The binder covers a helical surface of its target, a lysozyme inhibitor LprI-like N-terminal domain-containing protein from Gammaproteobacteria. This surface mixes aromatic and aliphatic side chains with polar and charged ones. The binder is an antibody Fv, made of heavy-chain (HC) and light-chain (LC) variable domains. Every structure and binding effect described here is computed, and none is measured.

Target sequence: MYKYLLILSMLPFWAAASDEPINCEQAYTTMDMNTCSAMELKAAQTEMSRYLEASLNQQADDPEVVESIKTAQKDWHNYYTSHCHSVYEKWREGTIRGVMFTSCKTELTKQRTHELWKNFLTFMDDSEPVLPEPEVNQ

Starting design: VH: EVQLQQSGAELVKPGASVKLSCKASGYPIVFQDIYWVKQRPGQGPEWIGEIYAVNGVTKFNEKFKSKATLTVDKSSSTAYIQLSSLTSEDSAVYYCSSPSPKDPSVNSSGYWGQGTTLTVSS VL: DVVMTQTPKFLLVSAGDRVTITCKASQSIISSLAWYQQKPGQSPKLLIYYASMRHTGVPDRFTGSGYGTDFTFTISAVQAEDLAVYFCQQYNDDPWTFGGGTKLEIK

Predicted complex (target, then binder):
Amino acid sequence: MYKYLLILSMLPFWAAASDEPINCEQAYTTMDMNTCSAMELKAAQTEMSRYLEASLNQQADDPEVVESIKTAQKDWHNYYTSHCHSVYEKWREGTIRGVMFTSCKTELTKQRTHELWKNFLTFMDDSEPVLPEPEVNQ
Amino acid sequence: EVQLQQSGAELVKPGASVKLSCKASGYPIVFQDIYWVKQRPGQGPEWIGEIYAVNGVTKFNEKFKSKATLTVDKSSSTAYIQLSSLTSEDSAVYYCSSPSPKDPSVNSSGYWGQGTTLTVSS
Amino acid sequence: DVVMTQTPKFLLVSAGDRVTITCKASQSIISSLAWYQQKPGQSPKLLIYYASMRHTGVPDRFTGSGYGTDFTFTISAVQAEDLAVYFCQQYNDDPWTFGGGTKLEIK
């Protein structure tokens, strides 16, 4: 241990500790789990947006298909909203209800991303998909 | 129908703090992200930050991280922004906004409050 | 920060004219772009999200397009009620940033 580390233990650690990212693979507290679940949801939503845009671009020459994908996305969003409200109501007695609500949204978002990929971004002849197969839990 | 009703105009002195409110009706605030936006005359709007109401998780534009504190009171369906150490540069209209629950418009603002004018005057 | 460069800053047009406004991002934002209308003395109103999807209740004369860095917003036949400032917003990268706005006036 350096002489400076003993002297600096009172000086520099407050700055470094405040900026450290949360280790979400080992989150134990409800507050850490809330933060990590919110981050995972945002990442899943960003990924879905990327696959939605790619799906619309793949079908750009057919306006009827483009509009049908947009309509399906809105209908899916209505389902996703009401379903995860039900999960929130189920968990009203628990301290992890925010995590459960947020995880519900993440799971449905990842499933929707996979559906977009499967139906609009793959080819029947086993050609390379437009985008990689997205991760789905289970 | 979602509505965001903001508190009235504020006139404050430099160095003070102020707390602005944003009350949600027509849809429970607990299910929403609430965004805060600063708009000064002659300048484009600036995103201050957001609060994920279900669990209170916040994210900030680094420019505002030491200036603004975001909170939600779920029981009154009200979000708050507290602005500290006010200067004349903080004089602006402050909006709360949120995504539309009926459109997949995540991270874009489908609903806006009417805005609160903050004037910081010596 | 992603800089959103919006042009033109001002338009004076006649009712029925086609209006085109552009936003250019300093780096790719994919399609994470919204367009807002702000009428005098009012709060912003969302018109377009995901670059091209109309928000519920927005008339068909408002369209958006673009991908990556170059985005276009069009009013196909301007009406007197469209007098407003229009601005874009990217929400791909933190912090989210806005264009400087385009003031639309109608003769």

Numbering runs sequentially along each chain rather than following an antibody scheme. Binder residues carry HC or LC, and residues without a prefix belong to the target. Each design is built on and compared with the current lead, initially the starting design.

What happens when HC Tyr52Glu puts an acid in CDR-H2? Computed binding stays about level, and the replacement is not kept. The tyrosine rests against Ala38 and Thr102 and hydrogen-bonds to the latter, whereas glutamate only grazes Ala38. Those tyrosine contacts apparently matter less than the structure suggests.

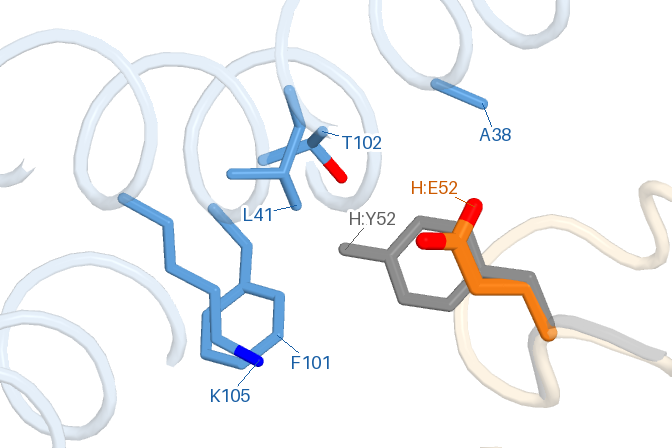
HC Tyr52Glu near target Ala38 and Thr102, with the old side chain in gray, the new one in orange and target residues in blue. The close-ups each come from a single predicted structure, whose polar contacts are dashed; the text follows the consensus of the predictions, so the two can differ.

How does HC Val54Tyr fare in the same loop? It scores far below the current lead. Valine nestles among Tyr88, Gly98 and Phe101, a good setting for a compact hydrophobic group. The tyrosine design cannot be placed reliably on the target, so crowding by the larger ring is plausible but remains an inference.

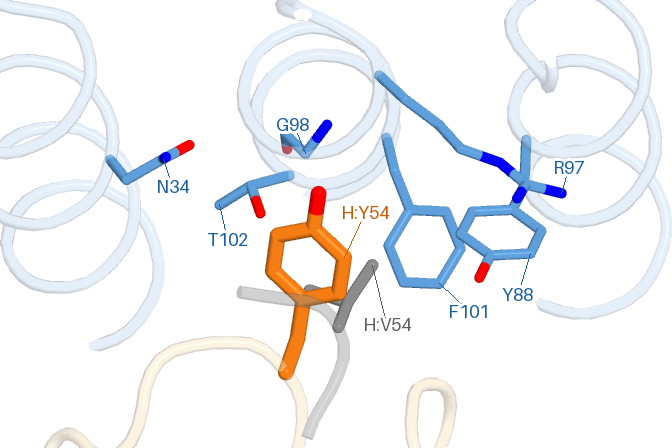
HC Val54Tyr with target Tyr88, Gly98 and Phe101.

What does LC Tyr50Lys do in CDR-L2? Computed binding goes down sharply. The tyrosine lies against Ser49 and Leu52 and hydrogen-bonds to Ser49. With lysine, no dependable binding arrangement emerges. A flexible, charged chain is probably a poor substitute for a flat ring on this uncharged patch.

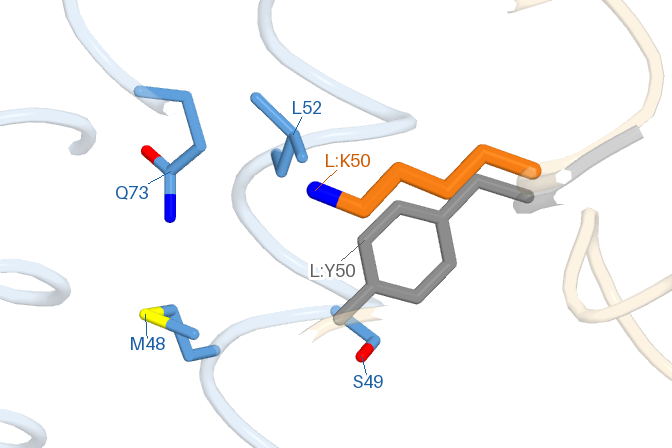
LC Tyr50Lys, laid onto the earlier design's pose, with target Met48, Ser49 and Leu52.

What comes of adding a hydroxyl in CDR-H1 through HC Phe31Tyr? The design scores about the same, and the current lead stays. The ring keeps its contacts with His85, Tyr88 and Phe101 and adds a hydrogen bond to Glu89, while HC Val57 loses touch with Ala38. The new bond may merely replace bonds to water.

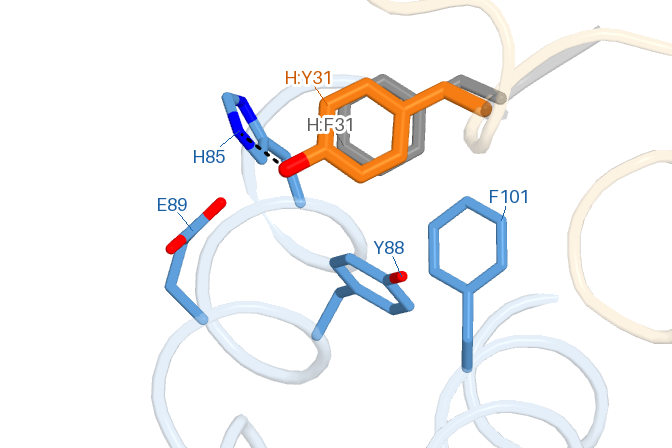
HC Phe31Tyr with target His85, Tyr88, Glu89 and Phe101.

How does HC Gly56Asp/Lys102Thr/Pro104Gly compare? It outperforms the starting design in silico and becomes the current lead. HC position 56, in CDR-H2, has no stable target contact either way. In CDR-H3, HC Thr102 brushes Lys74, His77 and Asn78, much as the lysine brushed the latter two. HC Pro104 lay against Gln73, Lys74 and His77, but glycine only skims His77.

Elsewhere, HC Asn55 gains contact with Gly98, and HC Asp103 loses its salt bridge to Lys74. The contacts do not readily explain the gain, and this design alone cannot credit any one replacement.

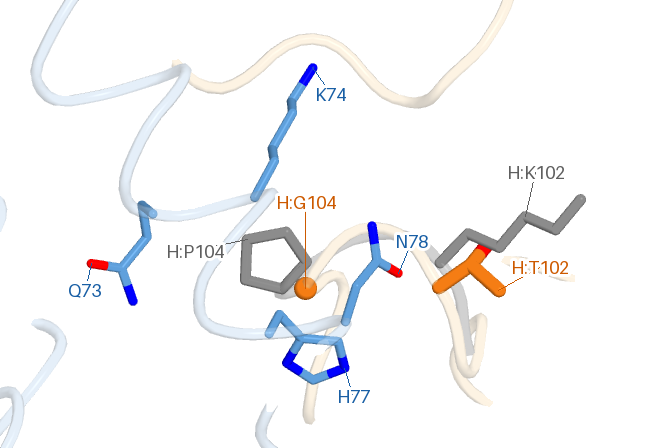
HC Pro104Gly and HC Lys102Thr with target Gln73, Lys74, His77 and Asn78.

What is the effect of HC Gly104Val? Computed binding goes down, so glycine stays. Valine reaches Gln73, but the backbone hydrogen bond from HC Pro101 switches from Thr81 to His77. LC Met53 and the backbone of LC Arg54 also lose their hold on Lys74. A branched side chain here seems to disturb how neighboring residues sit.

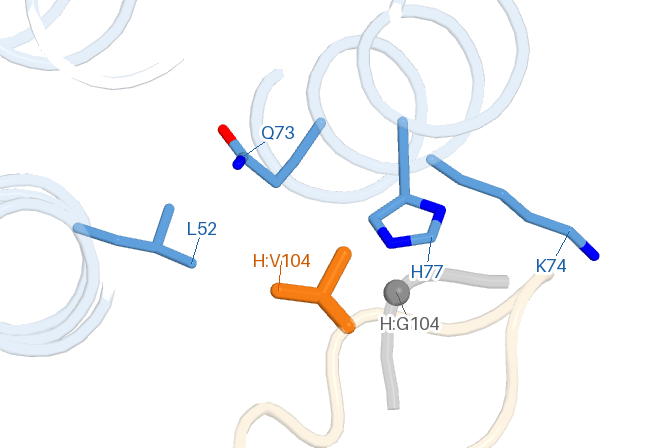
HC Gly104Val with target Gln73, Lys74 and His77.

Where does HC Val106Pro, further along CDR-H3, leave the design? It scores above the current lead and takes its place. Proline leans on Gln45 just as valine did, and LC Ser32 gains a hydrogen bond to Ser49. Because proline restricts the backbone, it may hold the loop in a shape that suits the target.

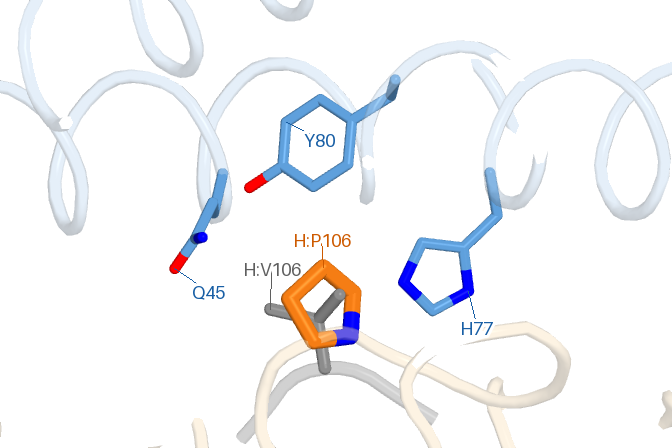
HC Val106Pro with target Gln45, His77 and Tyr80.

What follows from combining HC Val30Met/Asn107Thr with LC Tyr50Thr? The design underperforms in silico and is set aside. HC Met30 keeps the valine's contact with Tyr88. HC Thr107 touches Gln45 but lacks the asparagine's hydrogen bonds to Lys42 and Gln45. LC Thr50 only grazes Leu52 and Glu53, where the ring covered Ser49 and Leu52. Either loss could outweigh the contacts that HC Tyr27 and HC Pro106 gain, and the blame cannot be divided.

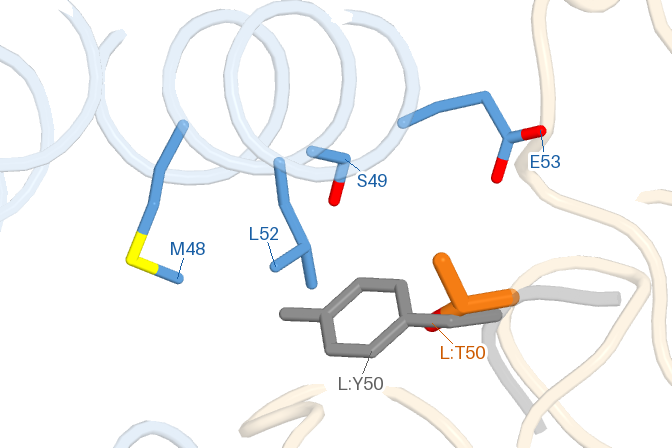
LC Tyr50Thr with target Ser49, Leu52 and Glu53.

How about HC Asp103Ser together with LC Ser32Asn/Tyr50Arg? This design scores far below the current lead, and the binder shifts on the target. HC Ser103 gives up the aspartate's contact with Lys74, and LC Asn32 loses the serine's hydrogen bond to Ser49. LC Arg50 forms a salt bridge with Glu53 in place of the ring's contacts with Ser49 and Leu52.

HC Asp33 also pairs with Lys42, but the new charge pairs do not rescue the design. Losing the ring is a reasonable suspect, given the lysine result, though the other replacements may contribute.

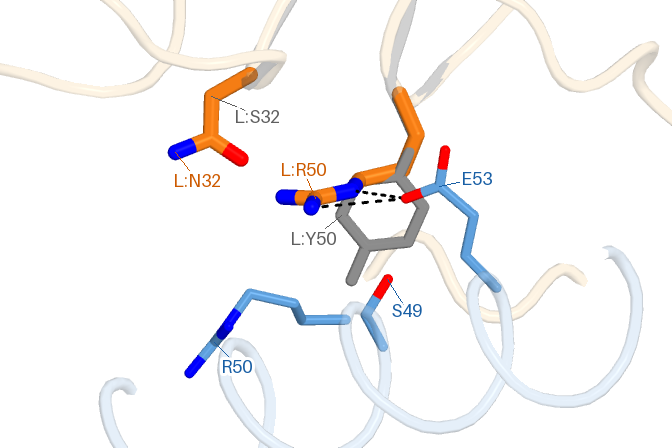
LC Tyr50Arg and LC Ser32Asn, with the old binder laid onto the new pose, near target Ser49, Arg50 and Glu53.

What does the framework replacement LC Tyr49Leu bring? Computed binding goes down steeply. The tyrosine makes only glancing contact with Lys74, and leucine has no lasting target contact. The backbone hydrogen bond between LC Ser52 and Lys70 also disappears. So small a direct role hardly explains the drop, and the ring may instead support the surrounding loops.

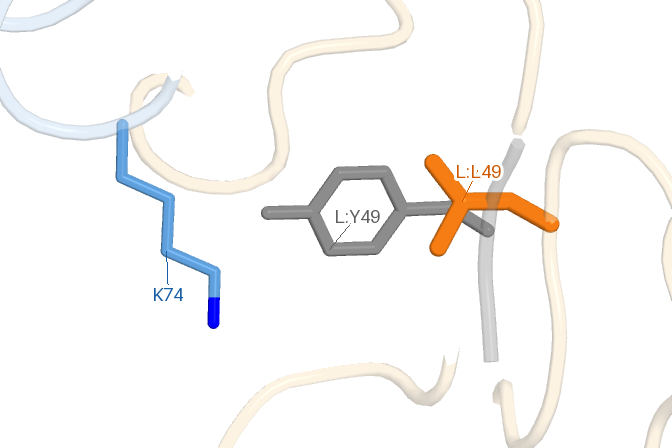
LC Tyr49Leu with target Lys74.

What if HC Gly104Pro restores the starting residue at that position? The design underperforms the current lead in silico. By now the glycine backbone hydrogen-bonds to His77. Proline trades that bond for contacts with Gln73, Lys74 and His77, while LC Ser32 and LC Ser52 lose their bonds to Ser49 and Lys70. New bonds from HC Asp33 and LC Tyr50 do not compensate. This isolated reversal suggests that glycine contributed to the earlier combined gain.

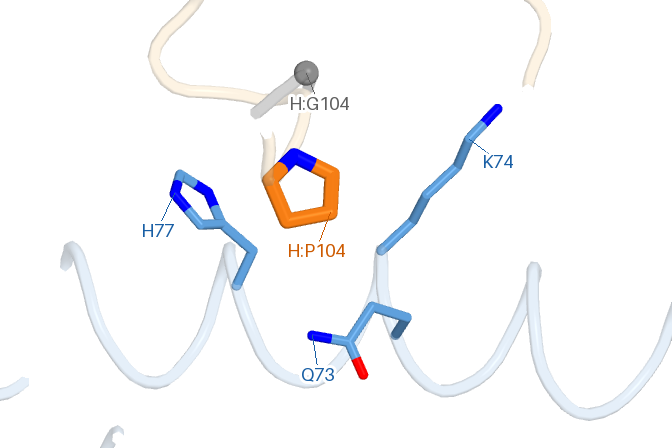
HC Gly104Pro with target Gln73, Lys74 and His77.

How does HC Tyr52Ile/Thr102Lys/Ser109Phe perform? It scores roughly level with the current lead and is not adopted. HC Ile52, like the earlier glutamate, loses the tyrosine's hydrogen bond to Thr102 and only brushes Ala38. HC Lys102 settles against Asn78, which the threonine merely grazed, and HC position 109 has no stable contact either way. HC position 52 again looks tolerant, although opposing effects could cancel here.

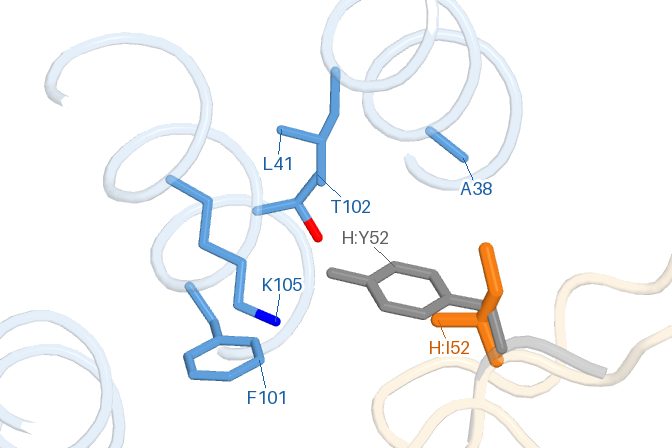
HC Tyr52Ile with target Ala38 and Thr102.

What is the result of HC Val57Ile with LC Ile30Leu/Tyr49Asn? The design underperforms by a wide margin in silico. HC Ile57 touches Asn34 and Thr35, where valine touched Asn34 and Ala38. LC Leu30 loses the isoleucine's contact with Arg50, and LC Asn49 loses the tyrosine's light touch on Lys74.

Further away, Lys42 loses both its salt bridge with HC Glu50 and its hydrogen bond with HC Asn107. Since replacing LC Tyr49 alone is very costly, its removal may explain much of the fall, but this combination cannot establish that.

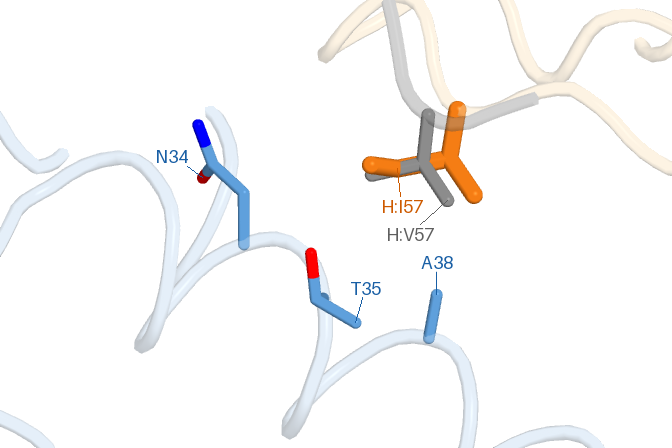
HC Val57Ile with target Asn34, Thr35 and Ala38.

What does LC Asn92Ile change in CDR-L3? Computed binding hardly moves, and the current lead remains. Asparagine just reaches Thr46, while isoleucine sits more fully against it. A hydrophobic group can suit the methyl of threonine, but this extra contact seems to add little.

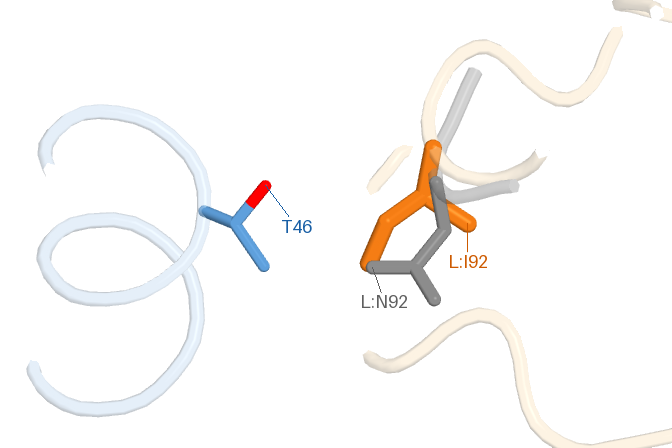
LC Asn92Ile with target Thr46.

How does an aromatic ring fare in HC Gly104Tyr? It scores below the current lead. Tyrosine lies against Met48, Ser49 and His77 and hydrogen-bonds to the backbone of Gln45. However, the glycine's backbone bond to His77 goes, as does that of HC Pro101 to Thr81, and LC Ile30 and LC Ser31 lose contact with Arg50 and Glu53. As with valine and proline, making room for a side chain appears to cost more than its contacts return.

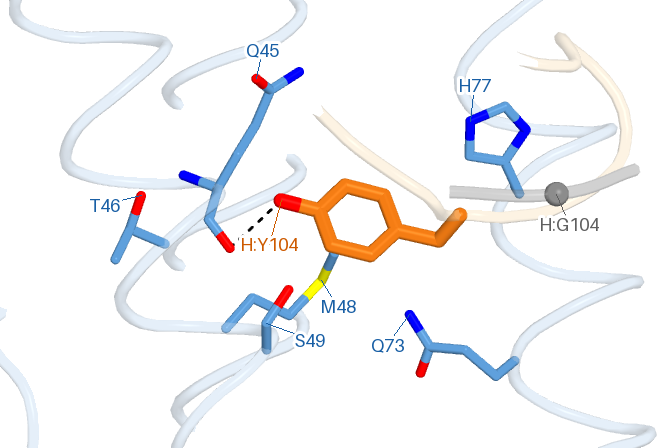
HC Gly104Tyr with target Gln45, Met48, Ser49 and His77.

What happens with LC Ser32Asp in CDR-L1? Computed binding goes up, and this design becomes the current lead. Aspartate keeps the serine's hydrogen bond to Ser49, and HC Pro106 gains contact with His77. A charged carboxylate may accept that bond more strongly than a hydroxyl does, though the contacts alone do not prove it.

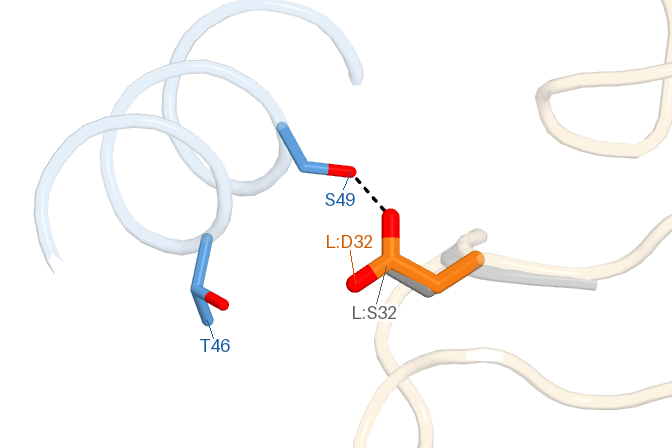
LC Ser32Asp with target Thr46 and Ser49.

The best design overall carries HC Gly56Asp/Lys102Thr/Pro104Gly/Val106Pro and LC Ser32Asp. It scores far above the starting design in predicted binding, and its interface is modelled with confidence.

Final design: VH: EVQLQQSGAELVKPGASVKLSCKASGYPIVFQDIYWVKQRPGQGPEWIGEIYAVNDVTKFNEKFKSKATLTVDKSSSTAYIQLSSLTSEDSAVYYCSSPSPTDGSPNSSGYWGQGTTLTVSS VL: DVVMTQTPKFLLVSAGDRVTITCKASQSIISDLAWYQQKPGQSPKLLIYYASMRHTGVPDRFTGSGYGTDFTFTISAVQAEDLAVYFCQQYNDDPWTFGGGTKLEIK

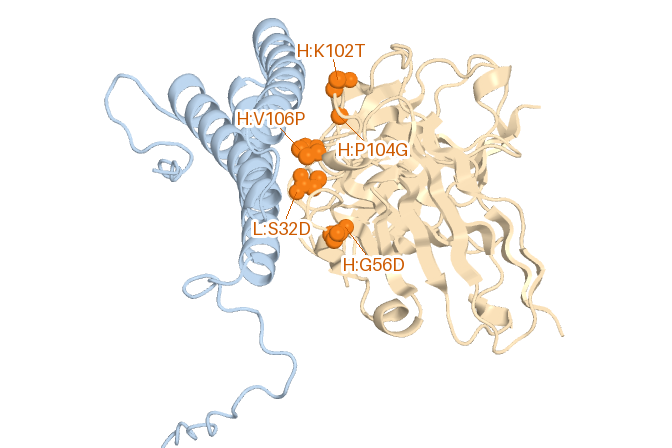
The whole final complex, with the target in pale blue, the binder in pale orange and side chains that differ from the start as orange spheres.

For this target, the predictions favor a compact hydrophobic residue at HC position 54 against Tyr88, Gly98 and Phe101, with an aromatic ring, either phenylalanine or tyrosine, at HC position 31. Near Gln45 and His77, they favor glycine at HC position 104 and proline at HC position 106, suggesting that loop shape counts for more than side-chain bulk. HC Glu50 and HC Asn107 supply an acid and an amide for Lys42, although neither is tested alone. On the light chain, the predictions favor aspartate at LC position 32 for Ser49, tyrosine at LC position 50 over Ser49 and Leu52, and the framework tyrosine at LC position 49.

HC position 52 and LC position 92 appear more forgiving. The changes to avoid, by these predictions, are a large ring at HC position 54, added bulk at HC position 104, and the loss of either light-chain tyrosine at positions 49 and 50, even when a new salt bridge comes in exchange.